Mutational analysis of a minibinder against a SnoaL-like domain-containing protein

The target was a SnoaL-like domain-containing protein from Actinomycetes.

Target sequence: MGAPQDWAPYSSVEDAARVYLRDPDLALDQIRSVVEPSAIRSFVMSRGFTEESWGEALWQEVLVTDGHRLIMWRADDDMSTSDGGADRRRILMASVRSILLSTITDQVLSTEYDVLEDGTRRLAEVKLRLYTQLVTRARQKSVTETDIYCESFRFVKSVDNGGLAQMQRLLQFGRVLSQSL

Starting binder sequence: MLTEKELRIIQAIVNELRRLGVDLSINYSEDDSYSIIRIRVKKIDDNTLKITINGDITIIVKLEKS

Here is the predicted structure of the unmutated complex.
Amino acid sequence: MGAPQDWAPYSSVEDAARVYLRDPDLALDQIRSVVEPSAIRSFVMSRGFTEESWGEALWQEVLVTDGHRLIMWRADDDMSTSDGGADRRRILMASVRSILLSTITDQVLSTEYDVLEDGTRRLAEVKLRLYTQLVTRARQKSVTETDIYCESFRFVKSVDNGGLAQMQRLLQFGRVLSQSL
Amino acid sequence: MLTEKELRIIQAIVNELRRLGVDLSINYSEDDSYSIIRIRVKKIDDNTLKITINGDITIIVKLEKS
């Protein structure tokens, strides 16, 4: 199979997924289970490979917002080792995560530019970082000690990772999140 | 057990440290897209919190009564 087409020219998540993802029907079905397509205000797609002992593993990711939630679809190739490794088979791990934007405490949208010899700026990287509010562990360690967590998410597009059009889409996505507070 | 006011204070401290450029995160993913900040809070007394972030940064907060 040839390389996927770029998703960034497409305004609908369905059209983008069908040209870009390996598993578009799974992604679309799982995303639709939590958000109506007509409510989607912005999306960003990513994919890549990791080297595993059993071969190349594809990961796929779709970020979606309806202006109230960040919805993250993720799918990863993996290997099952049922029966102590005697019955090894390839599996696909997929999940949908939904995070209320009201639980995001800090959003950082960063841009990096190459400064050319004539002094003009060329966009080279866009980075979006999100931090969630603190979450306490369900069981406290003691009456006087509590463990709490804060999660962060980092999304990056660059000249070498997605190209200009995807960088512009990540900028748009970050701005939509900011407008929604 | 932490009160909602105490949680807001801890949140504000974490936010300000991040804005000042202090790296509080531990990466847990290969593509650097996900990380966690782990915070242990110990109530030393009714008005004093010891906050330890990722085992490295320790902050003592003394709450004054108004």
């Amino acid at each position: 199979m040839g390389a996927p087409q770029d998703w960034a020219p497409y305004s609908s998540v369905e059209d983008a997924a069908r040209v870009y993802l390996r598993d578009p029907d799974l992604a679309l079905d799982q995303i639709r289970s939590v958000v109506e397509p007509s409510a989607i205000r912005s999306f960003v797609m990513s994919r890549g490979f990791t080297e595993e002992s059993w071969g190349e593993a594809l990961w796929q990711e779709v970020l979606v917002t309806d202006g109230h939630r960040l919805i993250m679809w993720r799918a990863d190739d993996d290997m099952s080792t049922s029966d102590g490794g005697a019955d090894r088979r390839r599996i696909l791990m997929a999940s949908v995560r939904s995070i209320l934007l009201s639980t995001i405490t800090d959003q950082v949208l960063s841009t990096e530019y190459d400064v050319l010899e004539d002094g003009t700026r060329r966009l080279a990287e866009v980075k979006l970082r999100l931090y969630t509010q603190l979450v306490t562990r369900a069981r406290q360690k003691s009456v006087t000690e509590t463990d709490i967590y804060c999660e962060s998410f980092r999304f990056v597009k660059s000249v070498d990772n997605g190209g200009l059009a995807q960088m512009q889409r990540l900028l748009q996505f970050g701005r939509v999140l900011s407008q929604s507070l | 057990m932490l009160t909602e006011k105490e949680l807001r204070i801890i949140q504000a401290i974490v936010n300000e440290l991040r804005r000042l450029g202090v790296d509080l995160s531990i990466n847990y993913s290969e593509d650097d897209s996900y990380s966690i900040i782990r915070i242990r809070v110990k109530k030393i007394d009714d008005n004093t919190l010891k906050i330890t972030i990722n085992g490295d940064i320790t902050i003592i907060v003394k709450l004054e009564k108004s």

All structures and outcomes were predicted by computation rather than measured in experiments.

In the first design, the binder mutations I39→A and K43→Q made for a worse predicted binder, with no reliable pose. Both original residues had formed backbone hydrogen bonds with the target, and I39 had also packed against target I148, a contact that alanine was probably too small to keep.

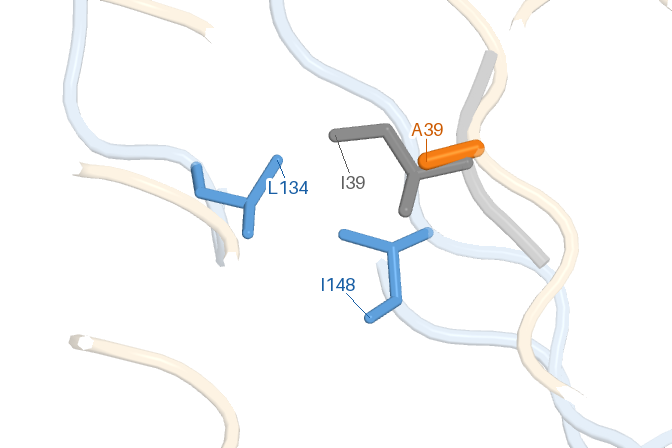
I39→A beside target L134 and I148, with the old side chain gray, the new one orange and target residues blue. Here and below, any dashes link polar atoms that lie close in one sampled model; a bond that most other predictions lack is treated as absent in the text.

When N27→Y and S35→G were applied, binding was predicted to strengthen greatly. N27 had lacked a steady contact, whereas the tyrosine lay against target R154, a pairing that suits an aromatic ring. G35 kept its backbone pairing with target S152 and added another hydrogen bond there, while the binder backbone at S29 and E30 gained bonds to R154. Either mutation could have been responsible, and this design became the parent sequence, the base for further mutation.

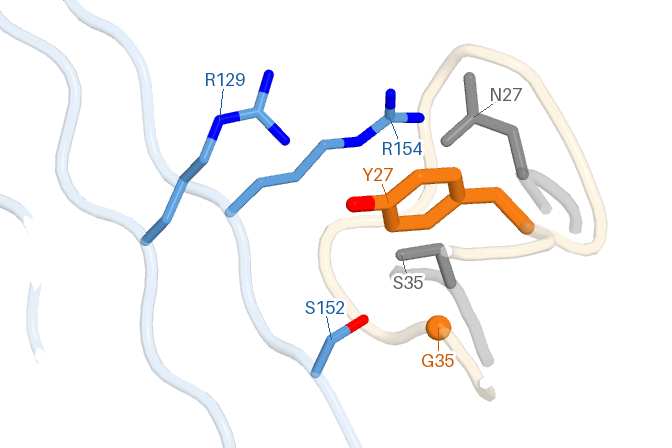
S35→G and N27→Y with target R129, S152 and R154.

Introduced into this parent, L7→S, S25→Y, Y34→W and V41→H were a large setback for predicted binding. The binder adopted a different pose, in which W34 lay against target T136 and Y149 to E151, away from the R97 and F153 that Y34 had touched. Position 25 also lost its hydrogen bond to target S152.

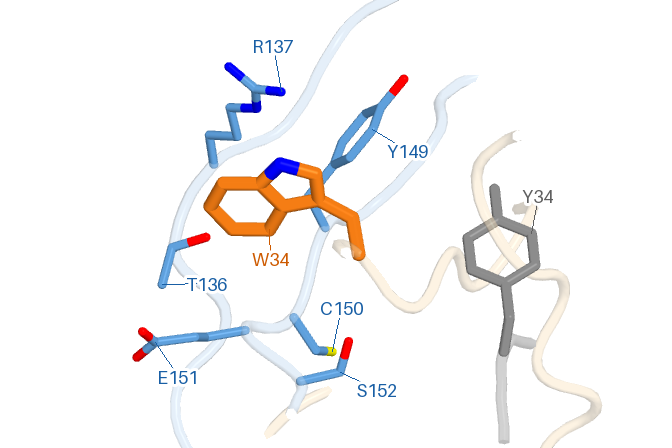
Y34→W with target T136 and Y149 to S152, the old binder laid onto the new pose.

The S33→E and I37→V form was predicted to grip the target far less tightly, and could not be placed with confidence. S33 had hydrogen-bonded to target E61 and nestled against F155, so a larger, negative side chain plausibly brought crowding and repulsion. I37 had rested on target Y131 and C150.

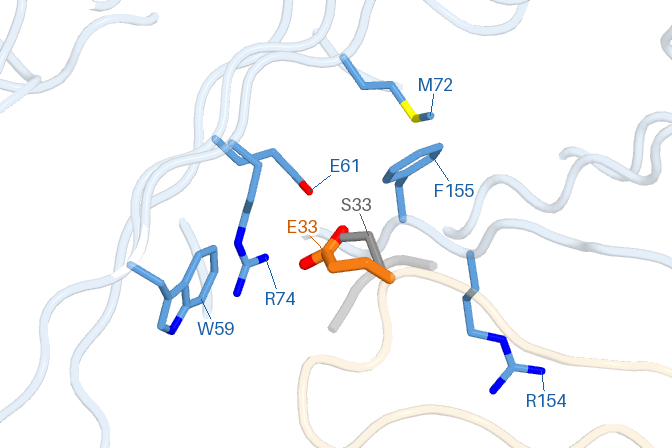
S33→E with target E61, R74, R154 and F155.

The L7→F and D31→N variant engaged the target more strongly in the prediction than the parent sequence did, and replaced it. Leucine had only grazed target L134 and I148, whereas phenylalanine packed against both. N31 kept the aspartate's contacts with target W59 and R74, which made fuller hydrophobic packing the more visible explanation, though neither mutation was tested alone.

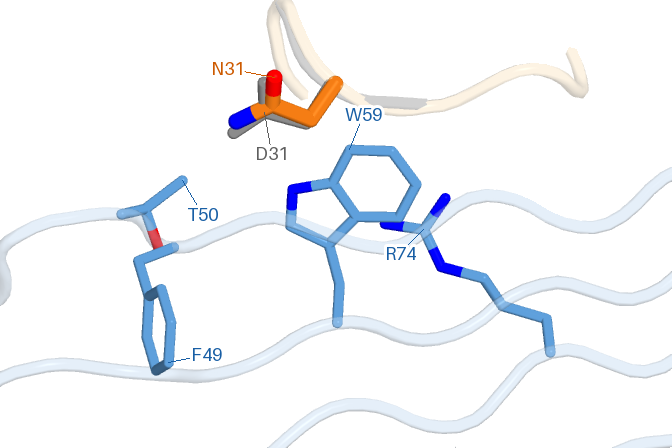
D31→N with target F49, T50, W59 and R74.

Together, L2→V, E30→Y, R40→W and V41→S made for a much worse predicted binder, without a dependable pose. Tryptophan could not reproduce the salt bridge from R40 to target D147, and L2 and V41 had both met target T146, so several losses may have combined.

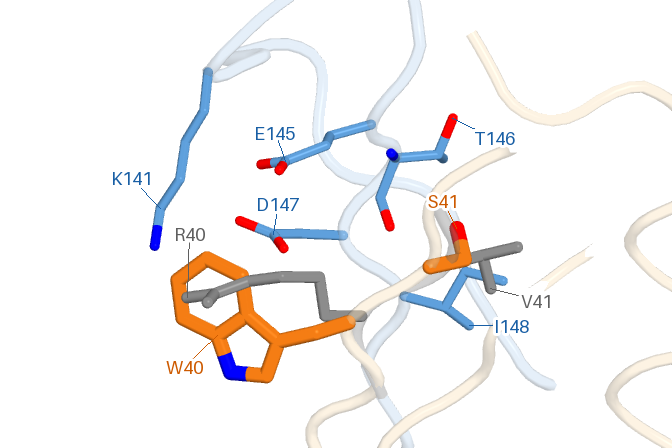
R40→W and V41→S laid onto the earlier pose, with target K141, T146 and D147.

With Q11→M and V41→L, contact with the target was expected to weaken. Q11 had leaned on target L134, but methionine found no steady partner. L41 kept the backbone bond to target T146, yet binder F7 lost target I148, perhaps because the larger leucine disturbed nearby packing.

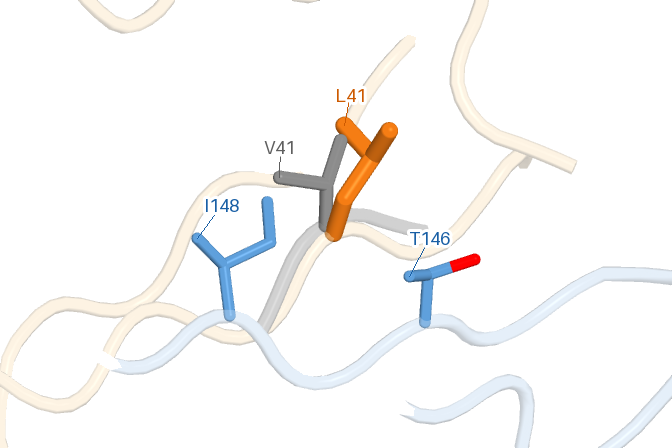
V41→L with target T146 and I148.

The mutations I10→R, Y27→W, E30→K and R40→M were a severe setback for modelled binding and left the pose uncertain. Likely costs included a charge where I10 had met the hydrophobic target I148, and removal of the salt bridge to target D147.

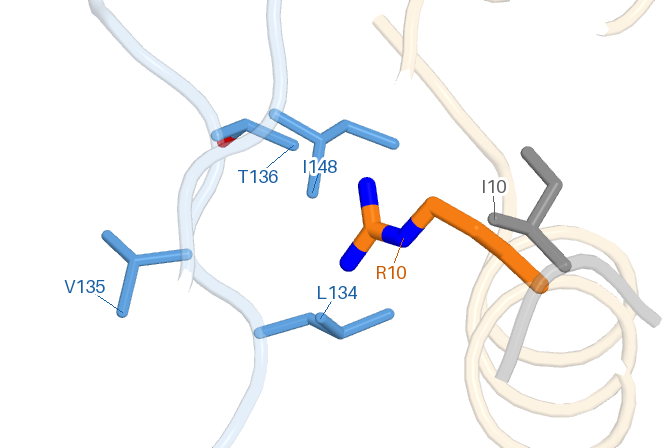
I10→R laid onto the earlier pose, with target L134, T136 and I148.

The L2→F and K42→R form was computed to hold the target less tightly. F2 spread from target T146 onto T144 and E145, while R42 only brushed the E145 on which lysine had packed. With contacts gained as well as lost, the decline had no clear explanation.

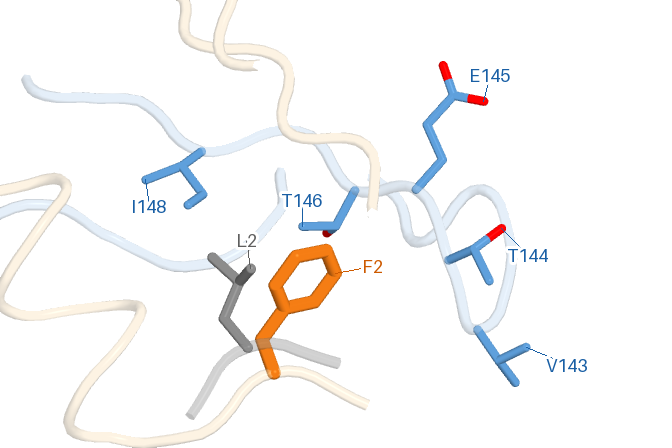
L2→F with target T144, E145 and T146.

The variant carrying T3→S, D32→S, I37→V and R38→F was predicted to engage the target about as strongly as the parent sequence, which was retained. Position 3 still had no steady contact, and V37 preserved isoleucine's contacts with target Y131 and C150. S32 gave up a salt bridge to target R74, and position 38 moved from target Y149 to D147. These effects were presumably small or offsetting.

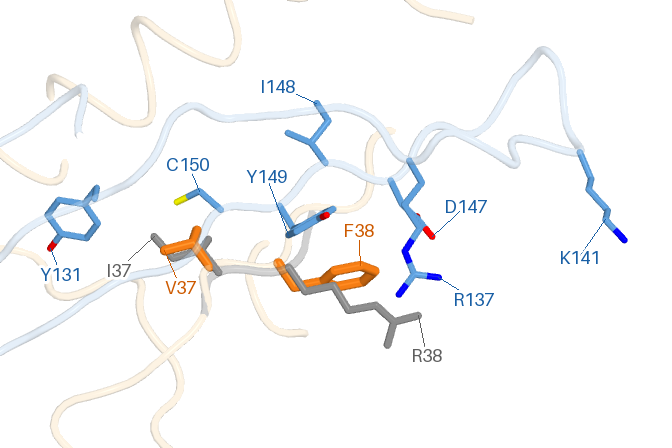
I37→V and R38→F with target Y131, D147, Y149 and C150.

Against the target, L2→K, R18→H, E30→A and I39→P made for a far poorer binder in the model, and no trustworthy pose emerged. Proline lacks an amide hydrogen and probably disrupted the strand pairing between position 39 and target I148. The packing of L2 on target T146 and of R18 on target Y131 may also have suffered.

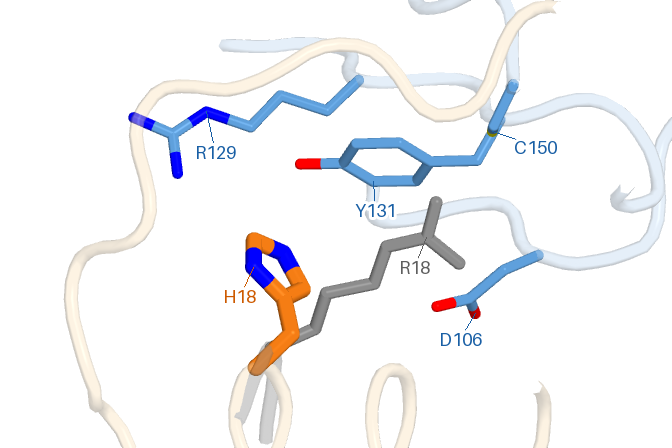
R18→H laid onto the earlier pose, with target D106, R129 and Y131.

When M1→S, R18→I, I37→V and R38→F were applied, predicted binding strengthened, and all four entered the parent sequence. I18 packed against target D106 as well as the Y131 that arginine had touched, while S1 lost a backbone bond to target V143. V37 and F38 made the same contacts as in the earlier neutral design, suggesting that the difference lay in I18, S1 or the retention of D32.

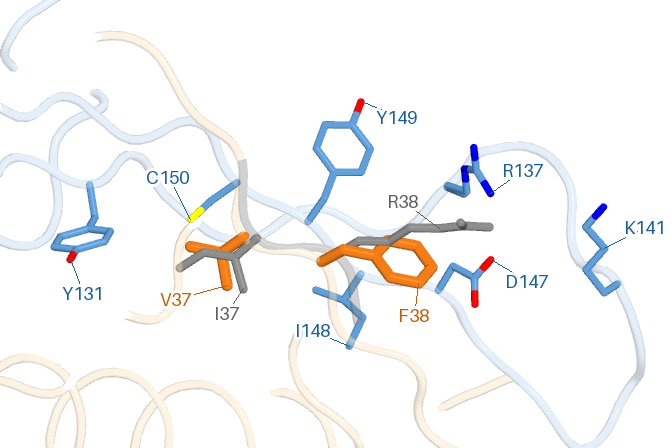
I37→V and R38→F beside target Y131, D147, Y149 and C150.

Introduced into the new parent, F7→Y and F38→H set predicted binding back. Y7 gained a hydrogen bond to the backbone of target L134 but lost phenylalanine's packing on T136 and I148. H38 added a hydrogen bond to target D147 and contact with Y149. The new polar bonds apparently did not repay the lost hydrophobic contact.

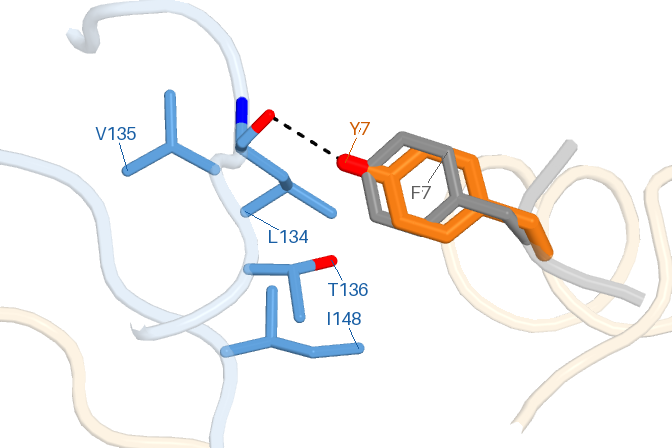
F7→Y with target L134, V135, T136 and I148.

The form with F7→R, D32→S, Y34→R and I36→Y was expected to grip less tightly. R7 left phenylalanine's patch for target V135, and S32 lost the salt bridge to target R74. R34 paired with target E151 but sat near the like charge of R97. These costs seemingly outweighed the new contacts of Y36 with target Y149 and S152.

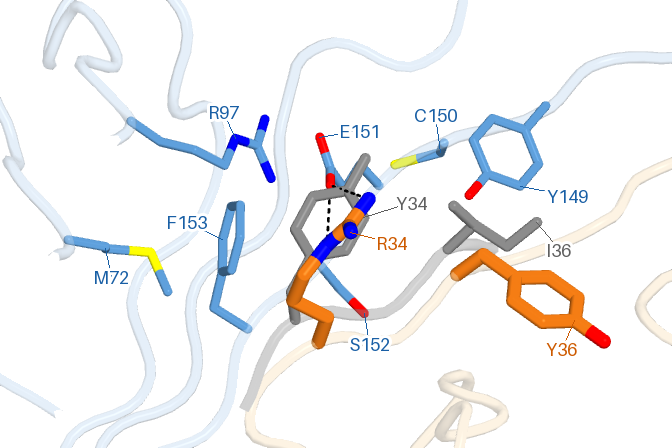
Y34→R and I36→Y with target R97, Y149, E151 and F153.

The I36→K and V37→K variant was predicted to engage the target far less strongly than the parent sequence, and had no convincing pose. I36 had made only glancing contact, so the likelier cause was a charged lysine where V37 had packed on target Y131 and C150.

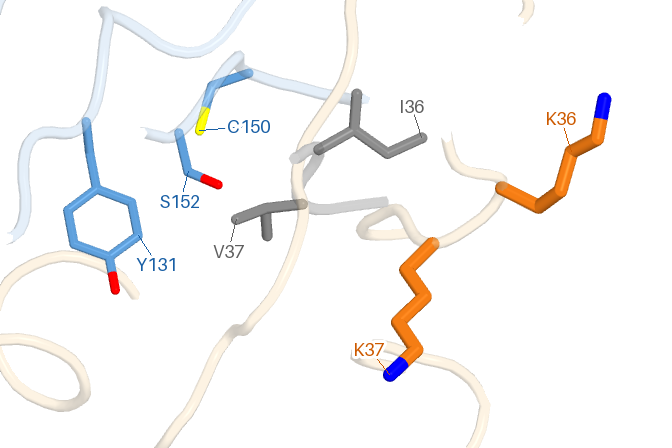
I36→K and V37→K laid onto the earlier pose, with target Y131, C150 and S152.

The pair F7→N and V37→T made for a much weaker predicted binder. N7 kept none of phenylalanine's contacts, and T37 held its backbone bond to target C150 but no longer packed on it or on Y131. Binder V14 and I39 also came away from target L134, suggesting that polar replacements loosened the whole hydrophobic cluster.

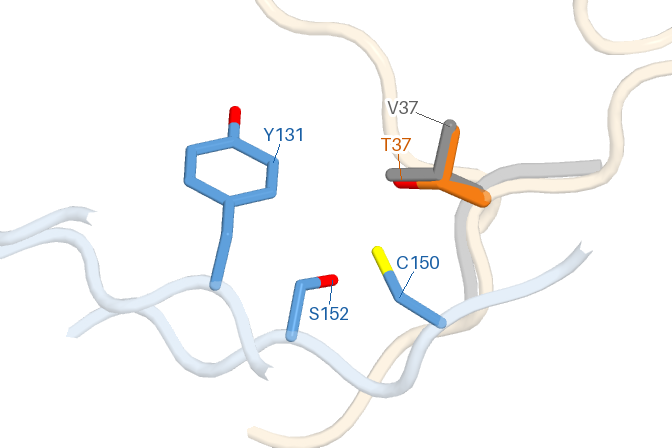
V37→T with target Y131, C150 and S152.

With F7→L and Y27→Q applied, modelled binding weakened. Leucine merely skimmed target T136 and I148, and glutamine exchanged the ring's packing on target R154 for a hydrogen bond. Binder S25 and S29 lost hydrogen bonds too, and a new salt bridge from binder D23 to R154 apparently did not compensate.

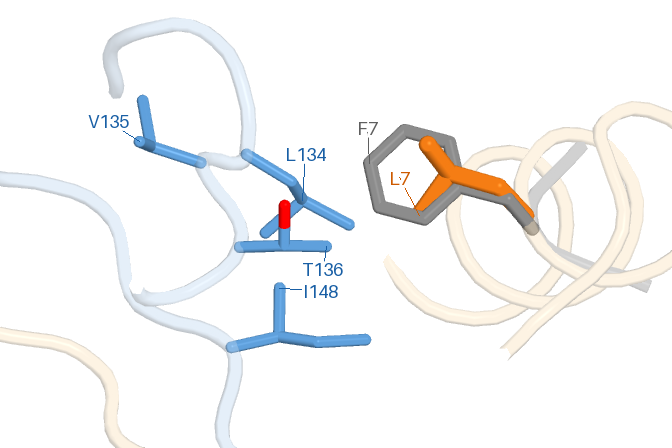
F7→L with target L134, V135, T136 and I148.

Introduced together, D32→Y and Y34→W were a setback for computed binding. Y32 lay against target R74 without aspartate's salt bridge. W34 reproduced tyrosine's contacts, but its neighbours S33 and G35 each lost a hydrogen bond, so either the lost charge or the added bulk could have been to blame.

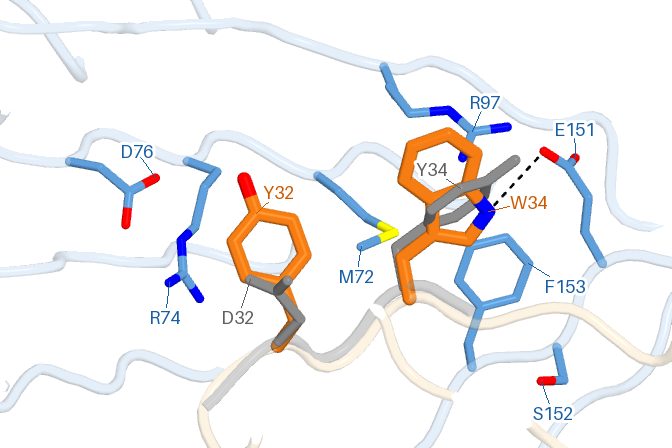
D32→Y and Y34→W with target R74, R97, E151 and F153.

The best design overall carried M1→S, L7→F, R18→I, N27→Y, D31→N, S35→G, I37→V and R38→F. Its interface was modelled with confidence, and it was predicted to bind far better than the starting binder.

Final binder sequence: SLTEKEFRIIQAIVNELIRLGVDLSIYYSENDSYGIVFIRVKKIDDNTLKITINGDITIIVKLEKS

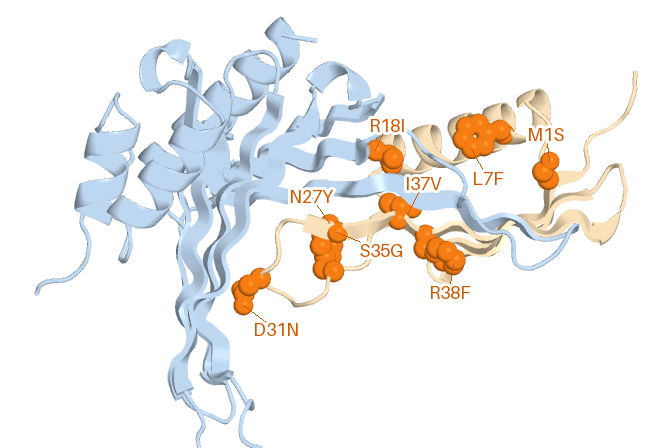
The final complex, with the target pale blue, the binder pale orange and side chains that differ from the start as orange spheres.

The predictions favored a binder whose residues 33 to 43 paired, backbone to backbone, along target R154 to T144. Beside this strand they favored hydrophobic packing, with phenylalanine at binder position 7 and isoleucine at 39 against target L134 and I148, and valine or isoleucine at 37 against target Y131 and C150. At the more polar end, the preferred binder placed Y27 on target R154, D32 by target R74, a small S33 by target E61, Y34 across target R97, E151 and F153, and G35 at target S152. It also set I18 on target Y131 and kept the R40 salt bridge to target D147. Although mutations were always tested in groups, the predictions argued against polar or charged residues at binder positions 7, 10 and 37, alanine or proline at 39, glutamate at 33, and tryptophan or arginine at 34.